Substitutions in a nanobody against a HicA family toxin

Target, an addiction module toxin of the HicA family: MTRQQEILKKLRKAARSAGYTFEFSRSGGNHDIYDLDGVMIVVPRHRDINELTAVSIYKAAETKLGEKWWK

Starting nanobody, numbered sequentially along its chain: QVQLQESGGGLVQAGGSLRLSCAASGGTDVLLAMGWFRQAPGKEREFVAASVLFDGSTYYADSVRGRFTISRDNAKNTVYLEMNSLKPEDTAVYYCAAANAMPRDKFLESFYNFWGQGTQVTVSS

This is the structural model for those sequences.
């Protein structure tokens, strides 16, 4: 399990390092939508997120942050 | 892990109609969009239609616009493709696909990372 706040912290830090914006866009049902410099990414609204879901979120950001950026 | 299950394929005569369904399960809370692609024998897979799950926006390939309709069941993470006025060139394996990211202003099929196994649609003349 990975904390949602850790996922958001990694995304925000990597975006800053790459010179990209990372901003909350809007809420839906059980998830929030973030705008990573023009690419929309869903982040589930849960305190703890399973490992496969966390990796899916990181992979969604690869087009901006690079292949396997979270490793 | 997201799993996609298609249903509703089959044989239909030209001019006829068919309805495909795709149900998503597992890890679906990361999905932004669900849609349909198709691949005819000897051709590359091509985009057919997509629905953005959080706002209901829809997108269609030019070859199917006006004939196909994508819709969604809000409660079930299920999308449907209603195919009307079918033509022999619509014959293909139809794949359900889901995306967990997309550009704010554009549809890009490269963002579809989850795929079903496909369902055959055959349109006879």
């Amino acid at each position: 399990m990975t904390r949602q706040q850790e996922i958001l912290k990694k995304l925000r830090k990597a975006a800053r390092s790459a010179g990209y914006t990372f901003e909350f866009s809007r809420s839906g049902g059980n998830h929030d939508i973030y705008d990573l410099d023009g690419v929309m990414i869903v982040v589930p609204r849960h305190r703890d997120i399973n490992e496969l879901t966390a990796v899916s979120i990181y992979k969604a950001a690869e087009t901006k942050l690079g292949e396997k950026w979270w490793k | 892990q997201v799993q996609l299950q298609e249903s509703g394929g089959g044989l239909v005569q030209a001019g006829g109609s068919l309805r495909l369904s795709c149900a998503a399960s597992g890890g679906t809370d990361v999905l932004l969009a669900m849609g349909w692609f198709r691949q005819a024998p000897g051709k590359e897979r091509e985009f057919v239609a997509a629905s953005v799950l959080f706002d209901g926006s829809t997108y269609y390939a030019d070859s199917v616009r006006g004939r196909f309709t994508i819709s969604r069941d809000n409660a079930k993470n299920t999308v449907y493709l209603e195919m009307n006025s079918l033509k022999p060139e619509d014959t293909a394996v139809y794949y359900c696909a889901a995306a967990n990211a997309m550009p704010r202003d554009k549809f890009l099929e490269s963002f579809y990372n989850f795929w079903g196994q496909g369902t055959q649609v055959t349109v006879s003349s």

All structures and binding effects here are computational predictions, not experimental measurements.

1. D29H and V30K replaced an acid and a small hydrophobic residue in the binder's CDR1. The starting design had no reliable binding pose, so neither old residue had known contacts. The variant scored below the start. Its placement was also uncertain, leaving no contacts to explain why.

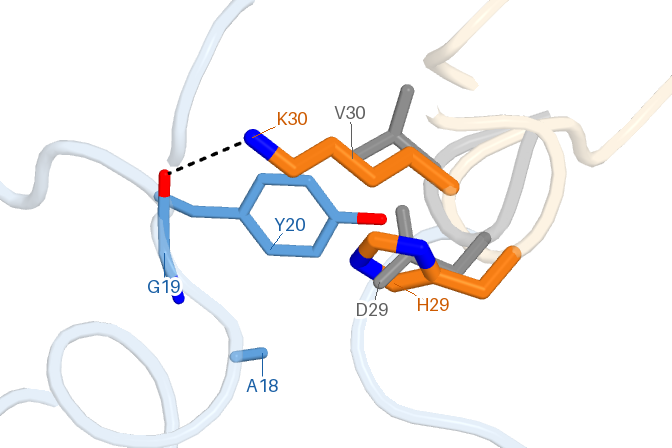
V30K and D29H near target Ala18, Gly19 and Tyr20, with the old binder laid onto the new pose, old side chains gray, new ones orange and target residues blue. Each close-up shows one of several predicted models, with close polar atoms joined by dashes; the text follows the consensus of the predictions, so the two can differ.

2. L32M exchanged a branched CDR1 side chain for a flexible one, while R104I removed a positive charge from CDR3. Neither old residue had an established partner. The pair was computed to be unfavorable, and the binding geometry stayed unresolved.

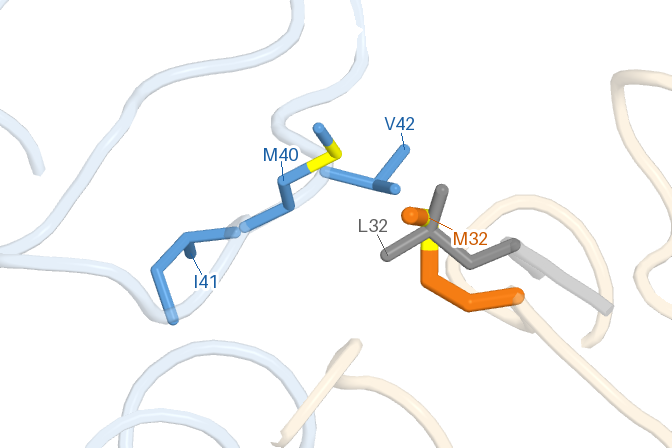
L32M with target Met40, Ile41 and Val42.

3. V52I lengthened a CDR2 side chain, and M102V shortened and branched one in CDR3, both at positions with unknown contacts. The modelled interaction got weaker. Both positions remained hydrophobic, but their fit could not be judged without a dependable pose.

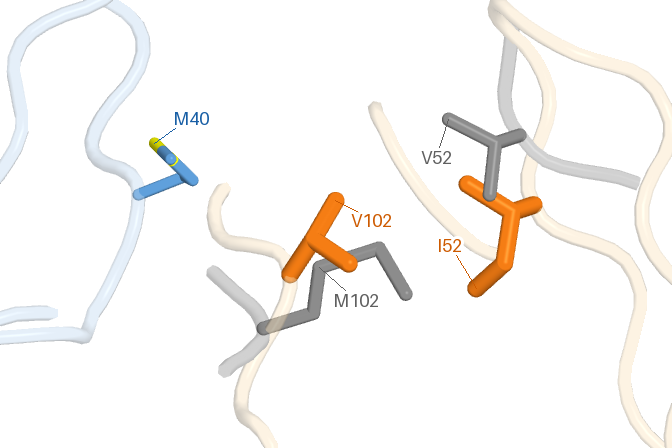
M102V and V52I, with target Met40.

4. N100P and R104S altered two polar CDR3 residues of unknown role, restricting the backbone at one and removing a long, charged side chain at the other. Together they were expected to hurt binding. No convincing complex emerged.

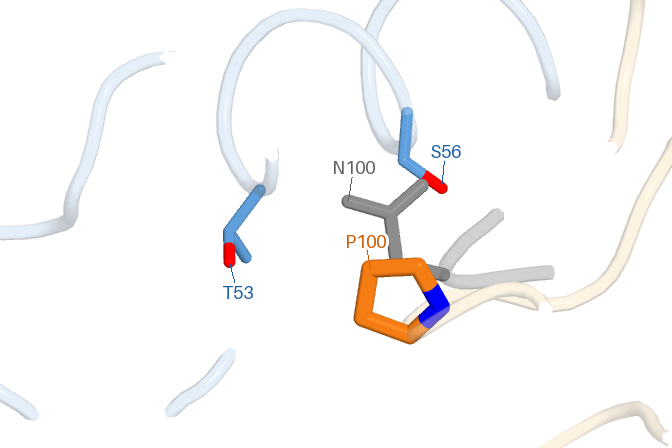
N100P with target Thr53 and Ser56, the old binder laid onto the new pose.

5. D29K reversed a charge in CDR1, and F111G stripped an aromatic side chain from CDR3. What either old residue touched was undetermined. This design scored below the start and likewise failed to settle on the target.

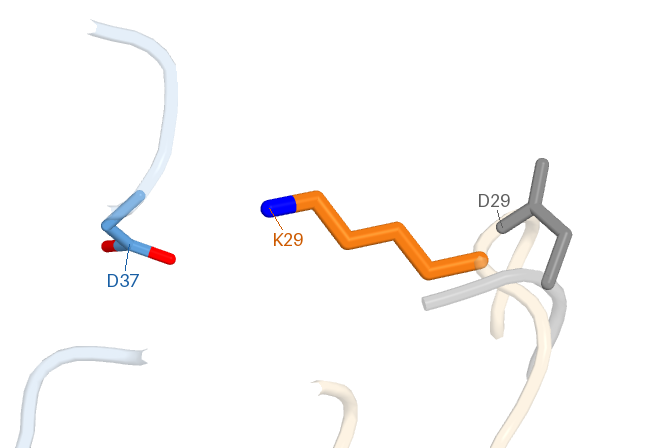
D29K near target Asp37, the old binder laid onto the new pose.

6. F54M removed a ring from CDR2 as N100F added one to CDR3, again at positions without assigned contacts. The combination was computed to be unfavorable. The model offered no trustworthy placement for either new side chain.

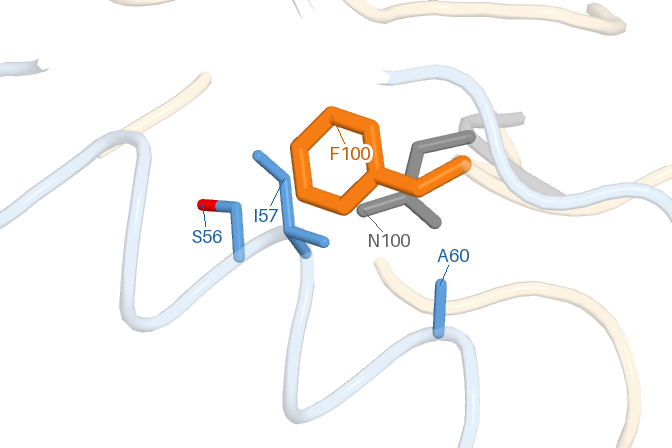
N100F with target Ser56, Ile57 and Ala60.

7. A101F added bulk to CDR3, and R104D reversed a charge in the same loop. Neither original residue had a defined partner. The modelled interaction weakened, and the pose was too doubtful to suggest a cause.

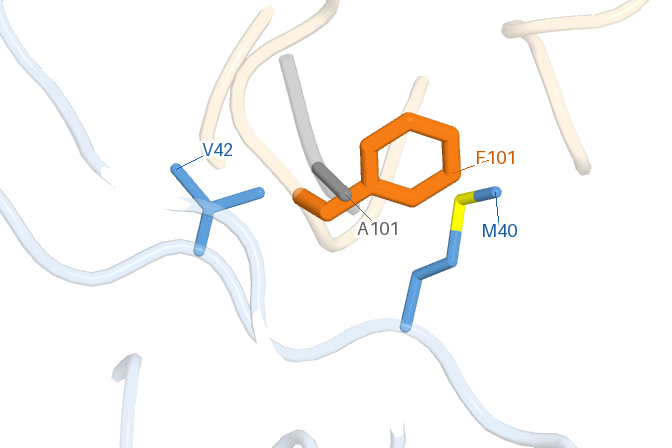
A101F near target Met40 and Val42, the old binder laid onto the new pose.

8. A101V enlarged the same CDR3 alanine more modestly, while F111N exchanged a ring for a small amide. Contacts were unknown for both old residues. These substitutions were expected to hurt, and they left the nanobody's position uncertain.

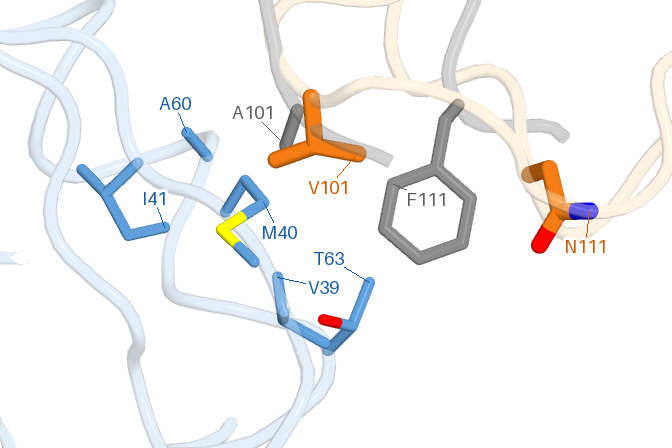
A101V and F111N with target Val39, Met40, Ile41, Ala60 and Thr63.

9. F54R put a positive charge in CDR2, and R104E put a negative one in CDR3, replacing residues with no established contacts. The variant scored below the start. It too lacked a credible pose.

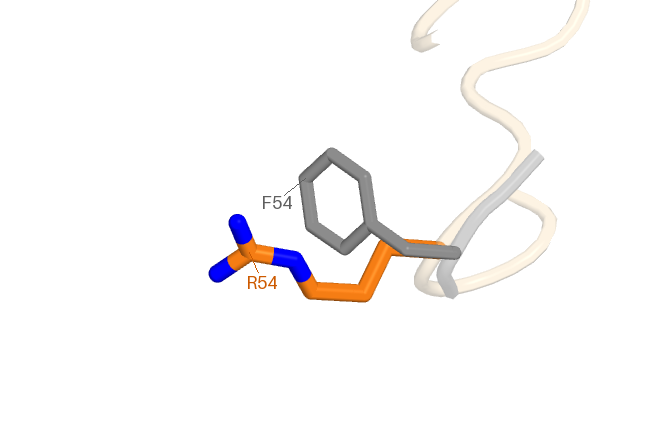
F54R, the old binder laid onto the new pose, with no target residue close enough to draw.

10. V30I in CDR1 and M102F in CDR3 enlarged two hydrophobic side chains whose partners were unknown. The pair was computed to be unfavorable and produced no defined interface. The starting nanobody remained the best design so far.

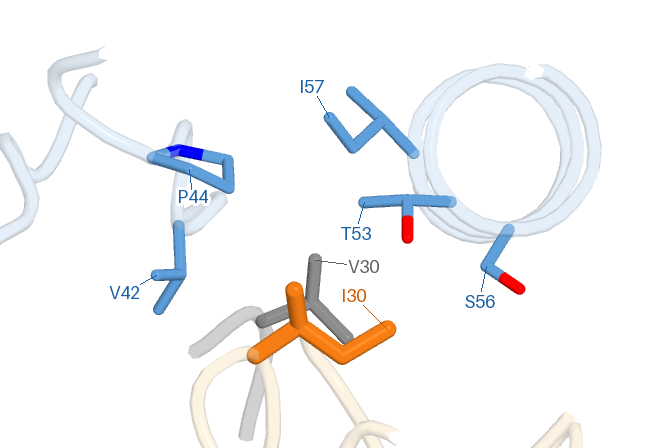
V30I with target Val42, Pro44, Thr53, Ser56 and Ile57.

11. T28Y introduced an aromatic ring in CDR1, and N100R a long, basic side chain in CDR3. Neither old residue had known contacts. The modelled interaction got much stronger, and both substitutions were carried forward. A defined pose appeared, with binder Arg100 lying against Lys59 and Ala60 on a target helix, while binder Tyr28 made no consistent contact. Arginine's hydrocarbon stem can pack along a lysine, which may have offset the repulsion between their nearby positive charges. Tyr28 could also have helped by shaping CDR1, so neither substitution could be credited alone.

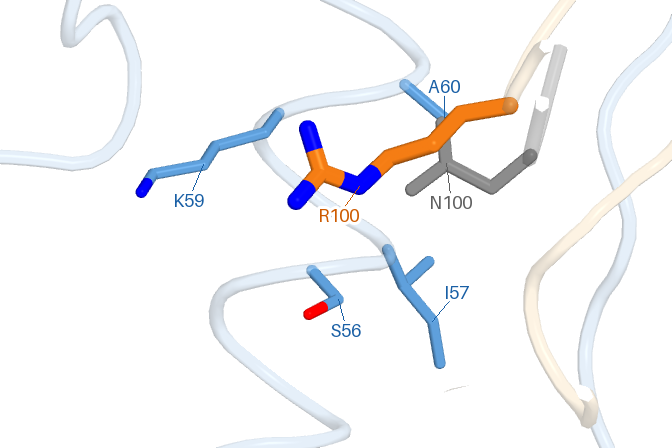
N100R with target Ser56, Ile57, Lys59 and Ala60.

12. R100M and F111H both changed CDR3. Binder Arg100 had packed on target Lys59 and Ala60 despite the like charge, and binder Phe111 had rested on target Val39 and Thr63. The variant scored far below the best design so far, and the defined pose was lost. Removing the like charge was therefore not sufficient for a gain. Methionine may have been a poor stand-in for arginine, or the smaller, more polar histidine may have been ill suited to the target's valine.

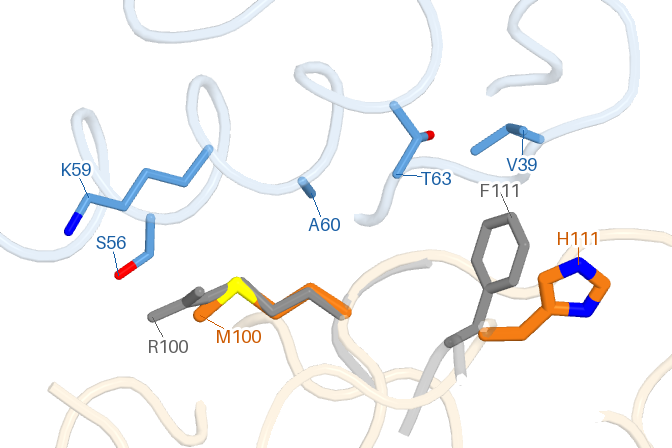
R100M and F111H with target Val39, Ser56, Lys59, Ala60 and Thr63.

13. R104I and F111W were made next in CDR3. Binder Arg104 had formed a salt bridge with target Asp35 and a hydrogen bond between its backbone and that of target Gly38. Binder Phe111 had covered target Val39 and Thr63. The pair was expected to hurt binding severely, and the nanobody could no longer be placed reliably. Isoleucine cannot form a salt bridge, which was one plausible cause, although the larger tryptophan might also have crowded its site.

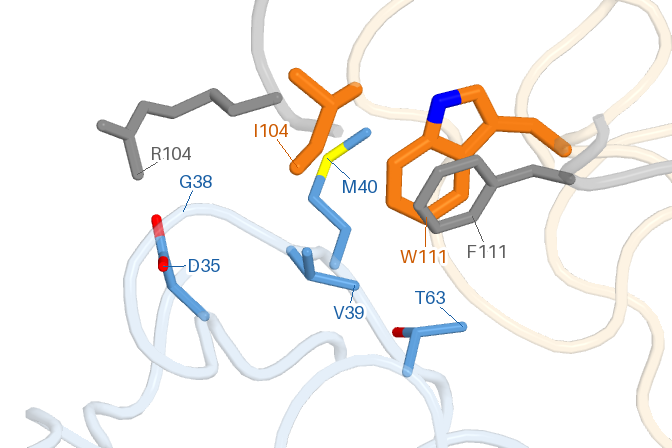
R104I and F111W with target Asp35, Gly38, Val39, Met40 and Thr63, the variant laid onto the earlier design's pose.

14. F54W and D55E enlarged neighboring CDR2 residues while preserving their chemical character. Binder Phe54 had touched target His31 and Val42, and binder Asp55 had touched target Arg26 and Ile33, all on strands. The pair was computed to be favorable and was retained. Both new residues kept those contacts, and Glu55 added a salt bridge to target Arg26. Glutamate's extra methylene probably brought the charge within reach, though the broader Trp54 ring may also have contributed. Elsewhere, binder Arg100 gained packing on target Ser56, while binder Ala101 lost contact with target Ala60.

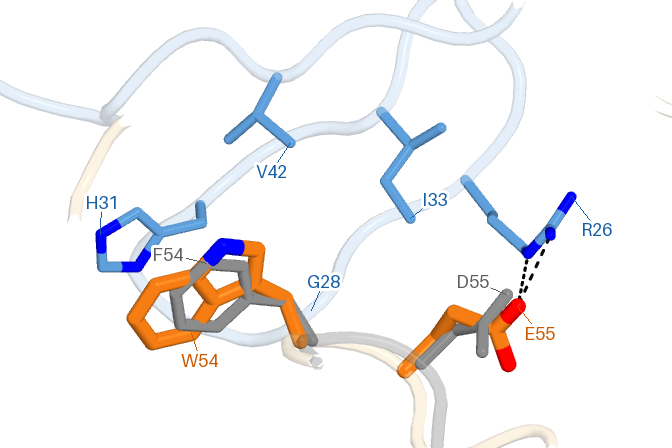
F54W and D55E with target Arg26, Gly28, His31, Ile33 and Val42.

15. D29T removed a charge from CDR1, and Y112V removed a ring from CDR3. Binder Asp29 had packed against target His31 and hydrogen-bonded to it, whereas binder Tyr112 had no lasting target contact. The variant scored above its parent and became the best design so far. Thr29 only grazed target Ser56, and Val112 had no regular partner, but other contacts changed. Binder Tyr28 now packed on target Leu52, and binder Val30 traded packing on target Ser56 for a backbone hydrogen bond to it. Binder Ala101 regained target Ala60, while binder Arg100 lost target Ser56. Giving up the His31 bond may have let CDR1 settle against the helix, although an indirect effect of Val112 could not be excluded.

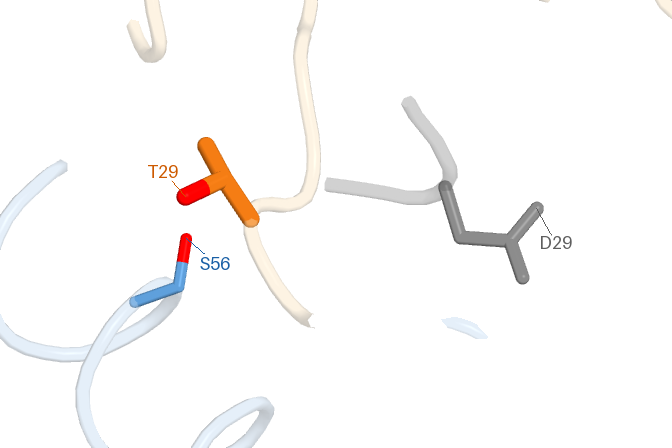
D29T with target Ser56, the old binder laid onto the new pose.

16. R100W and R104Y replaced two CDR3 arginines with aromatic residues. Binder Arg100 had lain against target Lys59 and Ala60, and binder Arg104 had bonded to target Asp35 and Gly38. The modelled interaction became far weaker. Trp100 kept both packing partners, and Tyr104 kept the backbone bond to Gly38 and added packing on target Met40. Binder Val30 also gained contacts with target Val42 and Thr53. The Asp35 salt bridge was gone, however, and the extra packing may not have compensated for it. Trp100 could also have carried a cost.

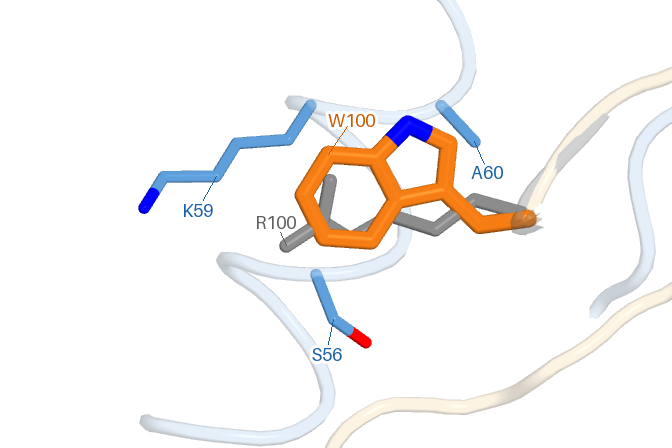
R100W with target Ser56, Lys59 and Ala60.

17. V30I lengthened a CDR1 side chain, and Y59P placed proline in CDR2. Binder Val30 had packed on target Pro44 and made a backbone hydrogen bond to target Ser56, while binder Tyr59 had no persistent partner. The pair was computed to be highly unfavorable. The pose shifted, leaving Ile30 against target His31 and Pro59 without steady contact. Binder Tyr28 moved from target Leu52 to Pro44, binder Leu53 met target His31, and binder Trp54 exchanged target Gly28 and His31 for Met40. Either extra bulk at position 30 or a backbone distorted by proline could have displaced the loops.

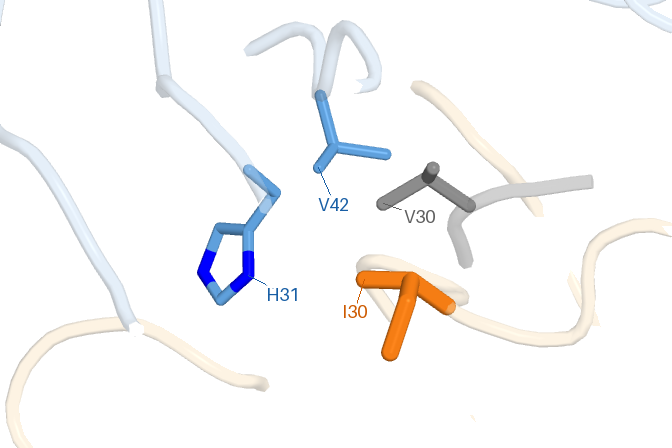
V30I with target His31 and Val42, the old binder laid onto the new pose.

18. T29R and Y59R added positive charges to CDR1 and CDR2. Binder Thr29 had just brushed target Ser56, and binder Tyr59 had no stable contact. The design scored well below the best design so far, a large drop. Neither arginine found a lasting partner. Binder Trp54 moved from target Gly28 and His31 to Arg26 and Ile33, binder Leu53 picked up target His31, and binder Leu32 lost target Ile33. Both variants that replaced Tyr59 thus disturbed Trp54, suggesting that the tyrosine supported CDR2, although it was never changed alone.

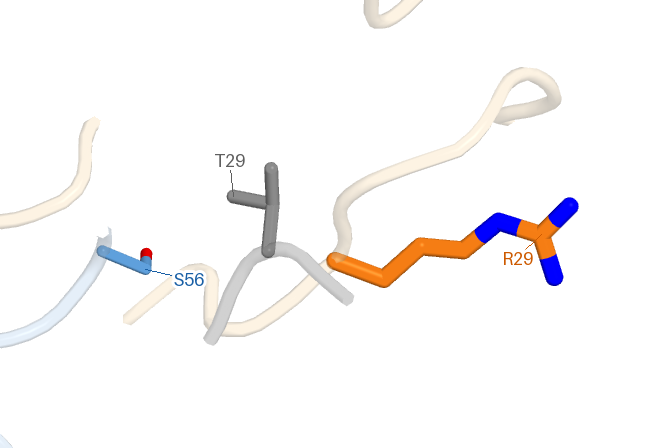
T29R with target Ser56.

The best design overall came from trial 15 and carried T28Y, D29T, F54W, D55E, N100R and Y112V. It scored far above the start, and its interface was predicted with confidence.

Final design: QVQLQESGGGLVQAGGSLRLSCAASGGYTVLLAMGWFRQAPGKEREFVAASVLWEGSTYYADSVRGRFTISRDNAKNTVYLEMNSLKPEDTAVYYCAAARAMPRDKFLESFVNFWGQGTQVTVSS

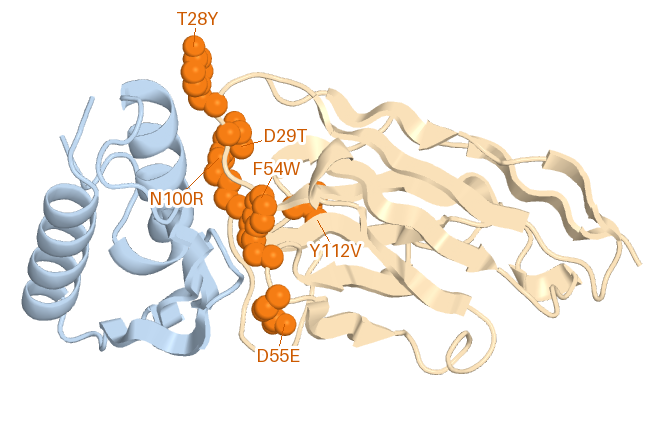
The whole final complex, with the target pale blue, the binder pale orange and side chains that differ from the start as orange spheres.

Against this target, the predictions favor a binder that covers the strands and the adjacent helix with mostly hydrophobic packing, supported by two salt bridges. On the strands, they favor an acid with glutamate's reach at binder position 55 for target Arg26, and arginine at binder position 104 for target Asp35. Between these, binder Trp54 supplies a broad ring for target Gly28, His31 and Val42, and binder Leu32 a nonpolar side chain for target Ile33, Met40 and Val42. Binder Met102 packs on target Met40, and backbone hydrogen bonds join binder positions 102 and 104 to target Met40 and Gly38, respectively.

Around the helix, the favored design has an aromatic Tyr28, which packs on target Asn50 and Leu52 and makes a backbone hydrogen bond to target Thr53, and a compact Val30 at target Pro44 and Ser56. Its CDR3 places the long Arg100 against target Lys59 and Ala60, the small Ala101 against target Ala60, and the Phe111 ring over target Val39 and Thr63.

The predictions argue against giving up Arg104, replacing Arg100 simply to remove a like charge, changing the size or polarity of Phe111, or treating the binder's Tyr59 as dispensable because it lacks steady target contact. Every trial paired two substitutions, so these preferences are inferences rather than isolated effects.